# What a lysine-studded helix and a greasy strand ask of a minibinder

The target is a ketosteroid isomerase-like protein from Pseudoteredinibacter, and the binder is an 80-residue minibinder. Every structure and every verdict on binding below is computed; none of it was measured in a lab.

Target sequence: MSAHDKEAIELVYKTLVKSLLKKDFTKARALYVEQGAYVKPDGELTQNDDELHSELERFSTIIANMNLLKRSIHIVDDTALVVVAWHWADDPSDTPEPQRAIDVLRKSACGEWQFIIDNPMGL

Starting binder: MSEEELESLLDEDERELYREFMEKAGGLLESRDLDEEEAFEVFADNFLVYMAKRGKIPDIDEIRKRARRILRAYQKARRQ

In silico complex, binder last:
Amino acid sequence: MSAHDKEAIELVYKTLVKSLLKKDFTKARALYVEQGAYVKPDGELTQNDDELHSELERFSTIIANMNLLKRSIHIVDDTALVVVAWHWADDPSDTPEPQRAIDVLRKSACGEWQFIIDNPMGL
Amino acid sequence: MSEEELESLLDEDERELYREFMEKAGGLLESRDLDEEEAFEVFADNFLVYMAKRGKIPDIDEIRKRARRILRAYQKARRQ
């Protein structure tokens, strides 16, 4: 049961990455629930779809230089806490201190996992 | 693993990603911070980004297939 859910969540993340690489913001937005939010660099949540779209656009400009180190998926019922260790570097020889995203996903009534809170900086 | 074995198992893009993985994440596999399935998913994510940098964004099923080949090459290299 949770192994199937873990695979589904992994595909949500890959779908997000692919969508941002292609700048397909309609598809990227569909991975978030209607009231989904993004933790902005200042630590505040996005308040509406326009702000969320702006954060996805910004994310699309840096996604090509992100490196995934580990994704830890913790599932209780229809809720997932996902911790992502990653770093961003223009120069692949750089070894910056890893960042930790802390994301919350919800499994919908139709069985799809979607972001409720996307929190790339772990604020 | 020898360069000849890498060439027989992996294409040029996969070989470059294998080398990047060995540099950045190989220690995580050896310290057992990642199990095999976690390593496969990490490879797949990073390979998707790597391919996109070269203007090649294949579907997710293709990326996952290639990532599994990379992990198997890594595992074979460790046993030898």

The target site has two main parts: a helix carrying K14, K18 and K22, and a strand carrying L68, L69 and K70. In the starting model, the binder's helix 3 supplies most of the contacts. Its V42 sits on target L68 and L69, N46 hydrogen-bonds to the backbone of L68, and L48 and A52 rest on the lysine helix. E41 and D45 both form salt bridges with K14, although both also lie near E10, which shares their negative charge. L28 in the binder's helix 2 covers L69, while I57 in a loop and I60 in helix 4 cover K18.

This design is the first baseline. A mutation joins the baseline only when its trial improves on it.

## The lysine helix and the neighboring strand

Trial 1 combines A52M and I57D. In the baseline, A52 touches target L21, and I57 lies against K18, L21 and K22. Is the A52M, I57D variant an upgrade or a downgrade for binding to the target?

Result: Neither; it is predicted to be a sideways move, and the baseline stays. M52 now reaches K18, L21 and K22, while D57 forms salt bridges with K18 and K22. Opposite charge suits the lysines, but that gain probably only offsets the greasy contact I57 gave up.

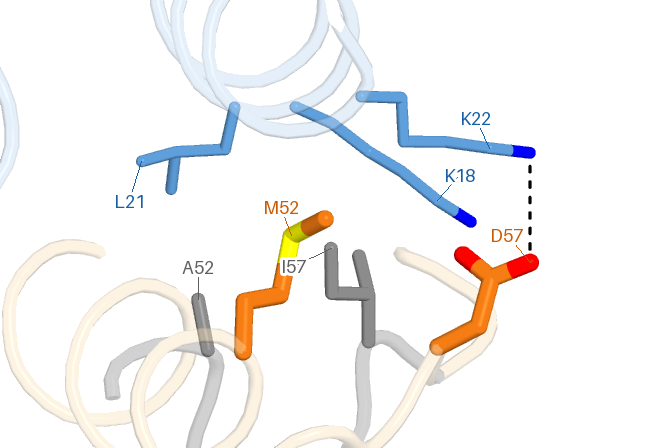
Close-up of A52M and I57D near K18, L21 and K22, with the old side chains gray, the new ones orange and the target's residues blue. Throughout, dashed lines are the polar contacts of just the one model drawn; a bond that most other predictions lack is treated as absent in the text.

Trial 2 combines V42A and N46Q. V42 packs against target L68 and L69; N46 touches L68 and hydrogen-bonds to its backbone. Before this pair goes on the order sheet, does it hurt binding to the target?

Result: Yes, binding is predicted to suffer badly, so the baseline stays. The variant has no pose reliable enough to read contacts from. One likely factor is that alanine offers the two leucines less greasy surface than valine, but the two mutations can't be separated.

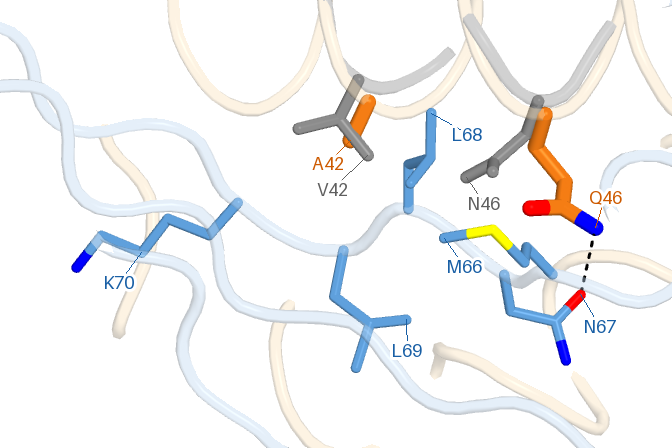
Close-up of V42A and N46Q beside the target's L68 and L69.

## Helix 2, helix 4 and the middle of helix 3

Trial 3 combines K24R and R64M. K24, in helix 2, makes only slight contact with target N67 and P92. R64, in helix 4, forms a salt bridge with E7 but sits near the like-charged K14. Is the effect of K24R plus R64M on affinity positive, negative or null?

Result: Negative, by a wide predicted margin; the baseline stays. R24 gains a hydrogen bond to N67, and M64 rests on K14. Methionine has no charge to pair with E7, which may explain part of the loss.

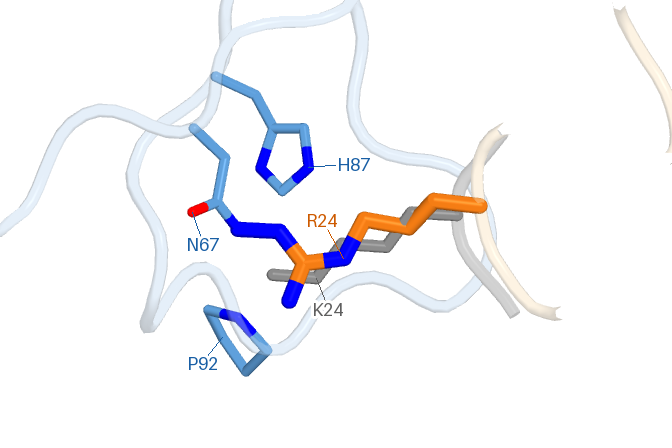
Close-up of K24R near the target's N67, H87 and P92.

Trial 4 combines N46Y and R64K. N46 again starts with its contacts to L68, and R64 with its salt bridge to E7. If both mutations were made, would binding to the target suffer?

Result: Yes, binding is predicted to suffer heavily, and the baseline stays. No trustworthy pose emerges here either. R64K keeps the positive charge, so the much bulkier tyrosine at 46 is the more likely problem, though nothing isolates it.

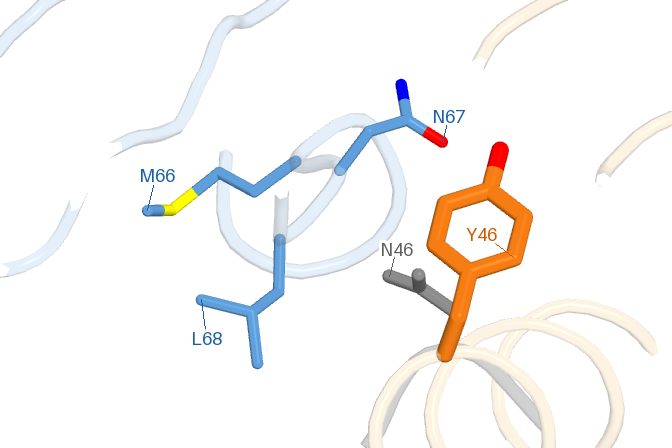
Close-up of N46Y, laid onto the earlier design's pose, near M66, N67 and L68.

Trial 5 combines L48Q and P58T. L48 packs against target V17, K18 and L21, while P58 only grazes K18. How would the pair change the interaction with the target?

Result: It is predicted to weaken it, so the baseline stays. Q48 hydrogen-bonds to the backbone of K14 and still touches K14 and V17, but I57 loses K18, L21 and K22. Polar glutamine is probably a poorer match than leucine for a patch containing V17 and L21.

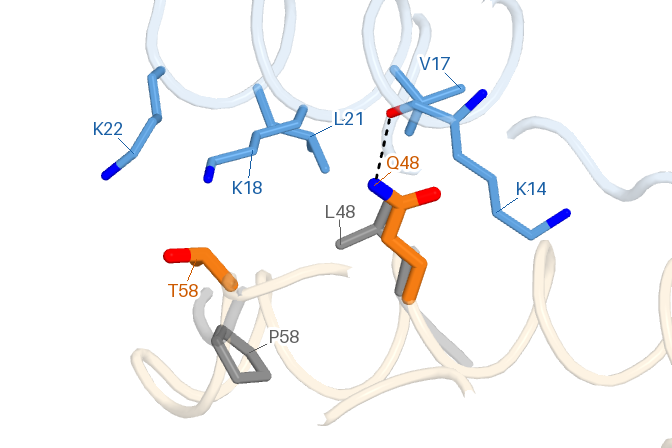
Close-up of L48Q and P58T near V17, K18 and L21.

## Around E10 and K14

Trial 6 brings back A52M and I57D and adds E41N. E41 forms a salt bridge with target K14 while packing against the like-charged E10. A52 touches L21, and I57 covers K18, L21 and K22. Is this trio an upgrade over the baseline for binding?

Result: Yes, it is a predicted upgrade, and all three mutations join the baseline. N41 keeps its contact with E10 and hydrogen-bonds to K14. M52 and D57 engage the lysines much as in trial 1, where that pair alone was about neutral, so E41N appears to make the difference in their company. Removing a negative charge beside E10 likely helps.

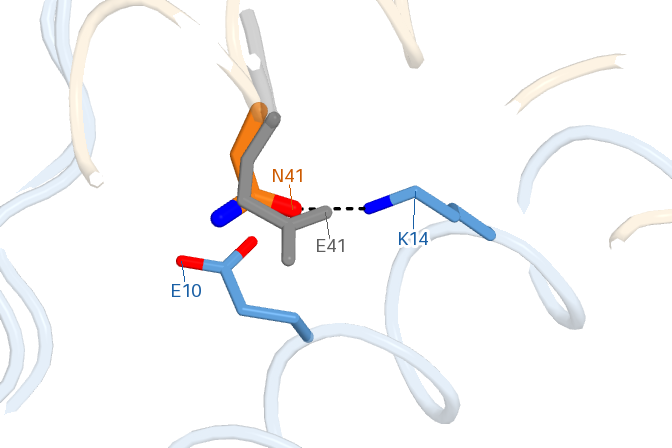
Close-up of E41N between the target's E10 and K14.

Trial 7 combines L28Y, N41A and K53R. L28 packs on target L69, N41 makes the contacts just described, and K53 only brushes A64 and N65. Is the variant an upgrade or a downgrade?

Result: A predicted downgrade; the baseline stays. Y28 covers L69 and P98, and R53 packs on A64, but A41 barely touches anything. Alanine can't replace asparagine's side-chain hydrogen bond to K14, a plausible cost, though three mutations share the outcome.

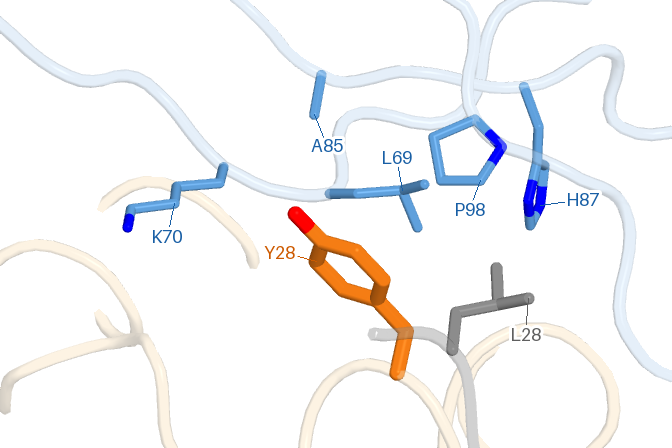
Close-up of L28Y near L69, H87 and P98.

## Helix 2 over L69

Trial 8 combines L17F and L28A. L17 has no steady contact with the target, while L28 packs on L69. Before these two go on the order sheet, do they hurt binding?

Result: No, they are predicted to help, and both join the baseline. A28 still touches L69, and now L29 and R32 do too, while F21 reaches N67. E30 gives up A85 and P98. The smaller alanine may leave room for its neighbors on L69, but L17F could also contribute in a way the contacts don't show.

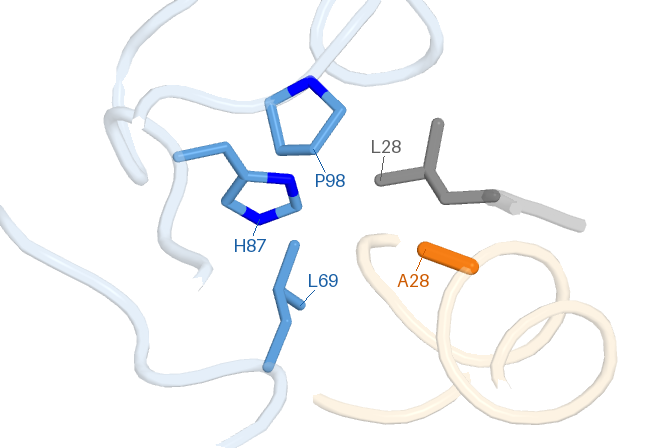
Close-up of L28A near the target's L69, H87 and P98.

Trial 9 combines A25F, L29A and D45N. A25 barely meets target L69 and H87, and L29 packs on L69. D45 forms salt bridges with K14 and R71, despite E10 nearby. Is the effect on affinity positive, negative or null?

Result: Negative, and the predicted drop is large; the baseline stays. F25 finds P92, but A29 loses the target, and N45 hydrogen-bonds to N67 instead. Neutral asparagine can't form D45's salt bridges, a likely part of a loss that all three mutations share.

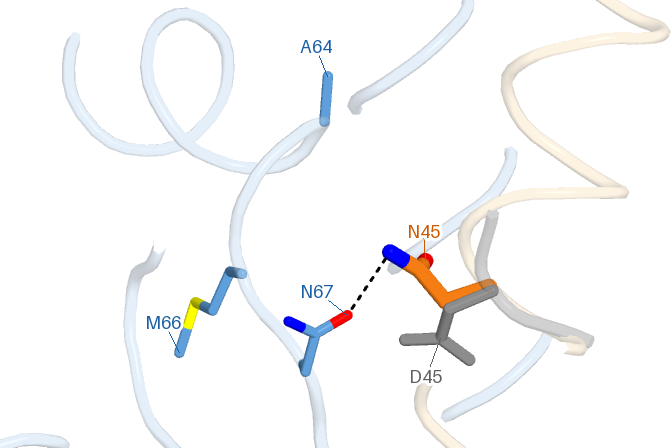
Close-up of D45N near A64, M66 and N67, with the old binder laid onto the new pose.

Trial 10 combines F21H, V42A and D57E. F21 packs on target N67, V42 on L68 and L69, and D57 bridges K18 and K22. If these were made, would binding suffer?

Result: Yes, binding is predicted to suffer greatly, and the baseline stays. H21 loses steady contact, A42 keeps L68 but not L69, and E57 keeps only the K22 bridge. N46 and K53 gain hydrogen bonds that don't make up for this. The smaller greasy surface at 42 is again a plausible factor, not an isolated one.

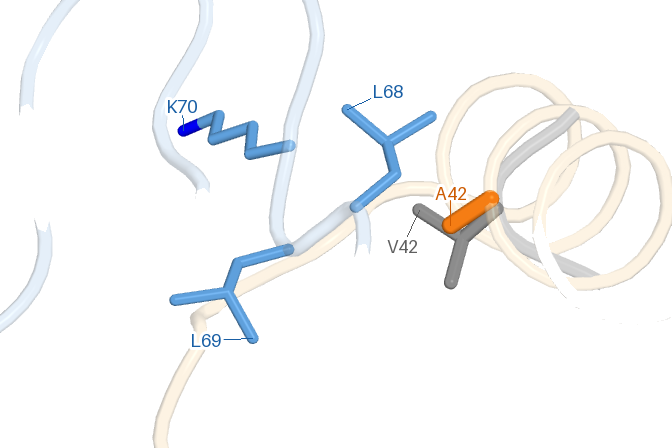
Close-up of V42A near L68, L69 and K70.

## Position 24 and its partners

Trial 11 combines K24Y and L34F. K24 now hydrogen-bonds to the backbone of target A89, and L34 packs on K70. How would the pair change the interaction with the target?

Result: It is predicted to weaken it, so the baseline stays. Y24 packs on H87 and A89 and hydrogen-bonds to the backbones of W88 and A89. Yet F34 loses K70, and A28 and L29 let go of L69. The bulk of the two aromatic rings may disturb helix 2's hold on L69.

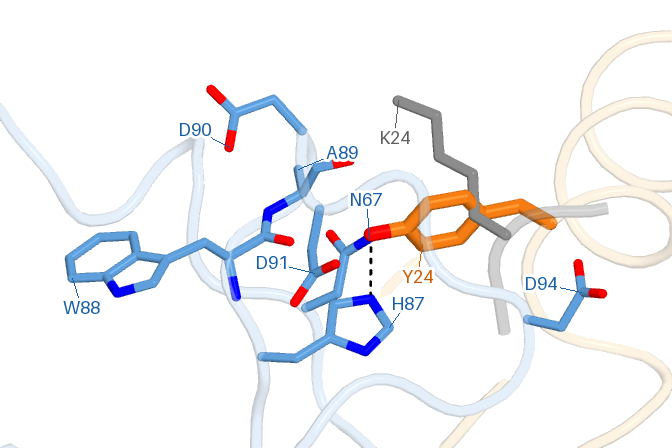
Close-up of K24Y near H87, W88 and A89.

Trial 12 combines K24I, R64Y and I70L. K24 has its bond to the A89 backbone, R64 barely meets target E7 and L11, and I70 has no steady contact. Is the trio an upgrade over the baseline?

Result: No, it is a predicted sideways move, and the baseline stays. I24 packs on P92, Y64 packs on K14, and L70 still touches nothing steadily. K24's hydrogen bond therefore looks replaceable, at least in this company.

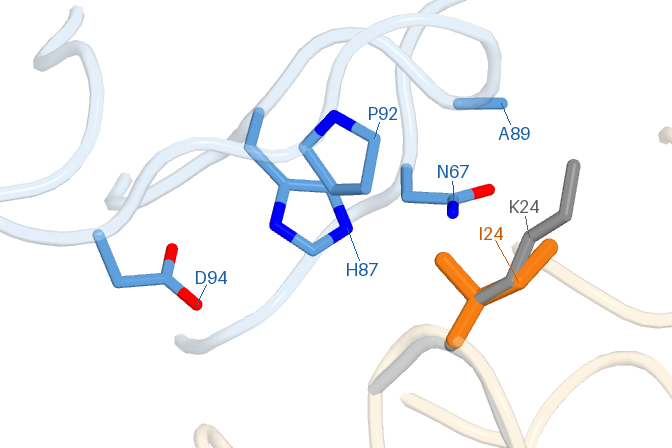
Close-up of K24I near H87, A89 and P92.

Trial 13 combines K24R, N46S and L48E. K24 bonds to the A89 backbone, N46 touches L68 and bonds to its backbone, and L48 packs on K14 and V17. Is the variant an upgrade or a downgrade?

Result: A steep predicted downgrade; the baseline stays. R24 keeps the A89 bond, S46 switches to N67, and E48 bridges K18 while touching L21. The whole pose shifts, and F21, A28 and L29 lose their contacts. A charged side chain at 48 probably suits V17's greasy surroundings poorly, even with a lysine in reach.

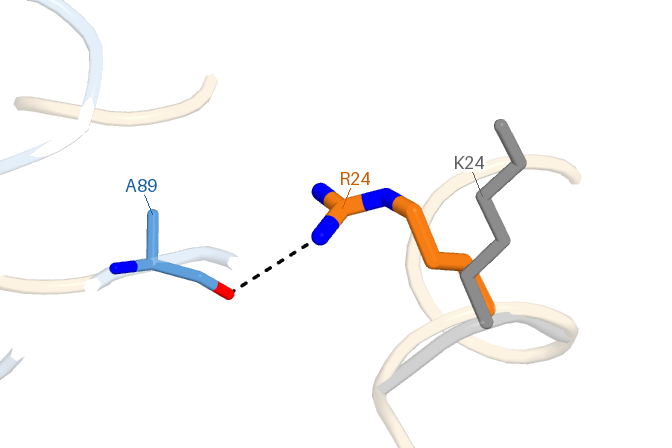
Close-up of K24R near A89, with the old binder laid onto the new pose.

Trial 14 combines K24E, V42E and D57I. K24 holds the A89 backbone, V42 covers L68 and L69, and D57 bridges K18 and K22. Before this goes on the order sheet, does it hurt binding?

Result: Yes, and the predicted damage is large; the baseline stays. There is no dependable pose to inspect. Placing a negative charge against two leucines is a likely contributor, alongside the other two changes.

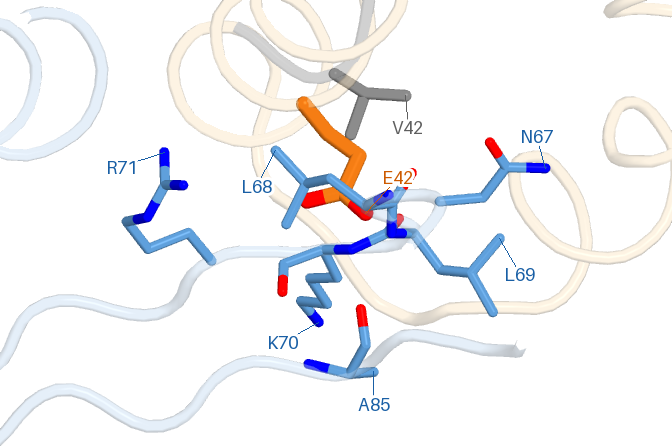
Close-up of V42E, laid onto the earlier design's pose, near L68, L69 and K70.

## Where helices 3 and 4 meet the target's helix

Trial 15 combines N41A, I60L and R66F. N41 packs on target E10 and hydrogen-bonds to K14, I60 covers L11, K14 and K18, and R66 has no steady contact. Is the effect on affinity positive, negative or null?

Result: Negative, by prediction, and the baseline stays. A41 makes only faint contacts, L60 keeps K14 alone, and F66 adds nothing steady. As in trial 7, alanine at 41 forfeits the hydrogen bond to K14, a probable part of the cost.

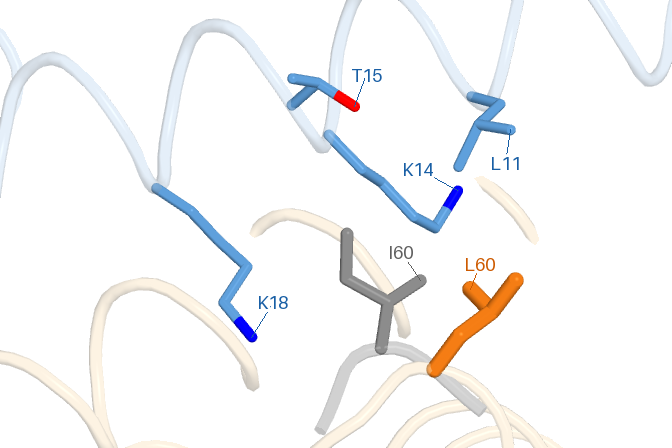
Close-up of I60L near L11, K14 and K18.

Trial 16 combines A44V and V49I. A44 barely meets target K14, and V49 packs on A64. If both were made, would binding suffer?

Result: Yes, binding is predicted to suffer severely, so the baseline stays. On paper the contacts look fuller: V44 packs on K14, I49 adds V17, and K53 bonds to the A64 backbone. Only V42's grip on L68 is lost. The contacts don't explain so large a drop; crowding by the bulkier side chains is one possibility.

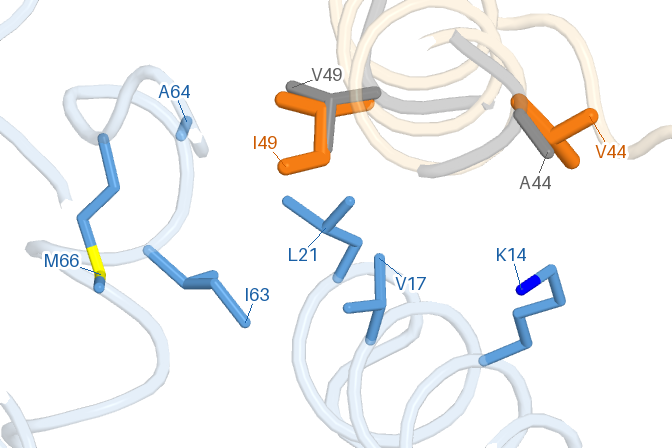
Close-up of A44V and V49I near K14, V17 and A64.

Trial 17 combines N46K, I60D and R64W. N46 holds L68, I60 covers L11, K14 and K18, and R64 barely touches E7 and L11. How would the trio change the interaction with the target?

Result: It is predicted to weaken it drastically, and the baseline stays. K46 bonds to N67 instead, D60 keeps only L11, W64 packs on K14, and F21, A28 and L29 lose their contacts. Trading greasy I60 for a small charged residue probably costs useful surface, but the blame is shared.

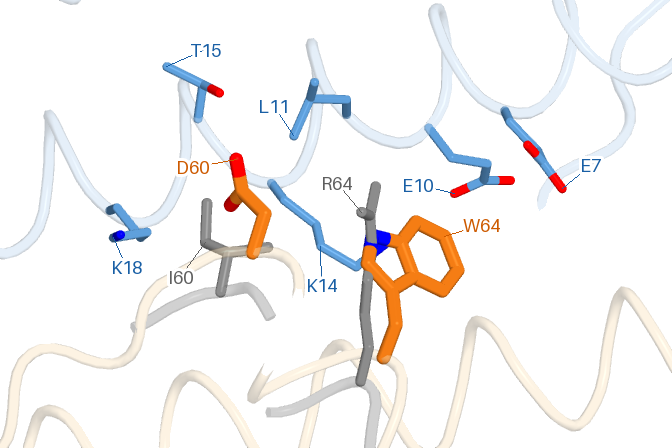
Close-up of I60D and R64W near E7, L11, K14 and K18.

## What this target wants from a binder

The overall best is the baseline set in trial 8. It carries L17F, L28A, E41N, A52M and I57D, and is predicted to bind far better than the starting design.

Final binder: MSEEELESLLDEDEREFYREFMEKAGGALESRDLDEEEAFNVFADNFLVYMMKRGKDPDIDEIRKRARRILRAYQKARRQ

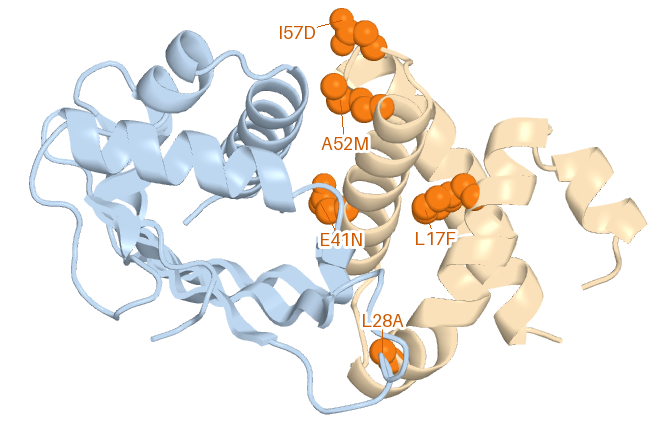
The whole final complex, target pale blue and binder pale orange, with the side chains that differ from the start as orange spheres.

The predictions favor a helix 3 that is greasy where it meets the strand and selectively polar around it. Position 42 wants a greasy side chain for L68 and L69; alanine and glutamate there appear only in variants that fare far worse. Position 46 seems to want asparagine, since glutamine, tyrosine, serine and lysine all come with large losses. Position 48 favors leucine over glutamine or glutamate. None of these positions was tested alone.

Near the charged residues, the detail matters. At 41, beside both E10 and K14, neutral asparagine looks better than glutamate, and alanine appears only in weaker variants. D45 is worth keeping for K14 and R71. M52 and D57 suit the K18 and K22 region, though as a pair they were neutral on the starting design. I60 looks worth keeping over leucine or aspartate.

On helix 2, a small residue at 28 fits the best design, with L29 and R32 sharing L69. Position 24 is more forgiving: isoleucine was tolerated in one combination, while tyrosine, arginine and glutamate appeared in losing ones.

What to avoid, on these predictions, is charge against the leucines, extra bulk at 44 and 49 together, and trusting a new contact by itself. Several variants gained hydrogen bonds or packing and were still predicted to bind worse.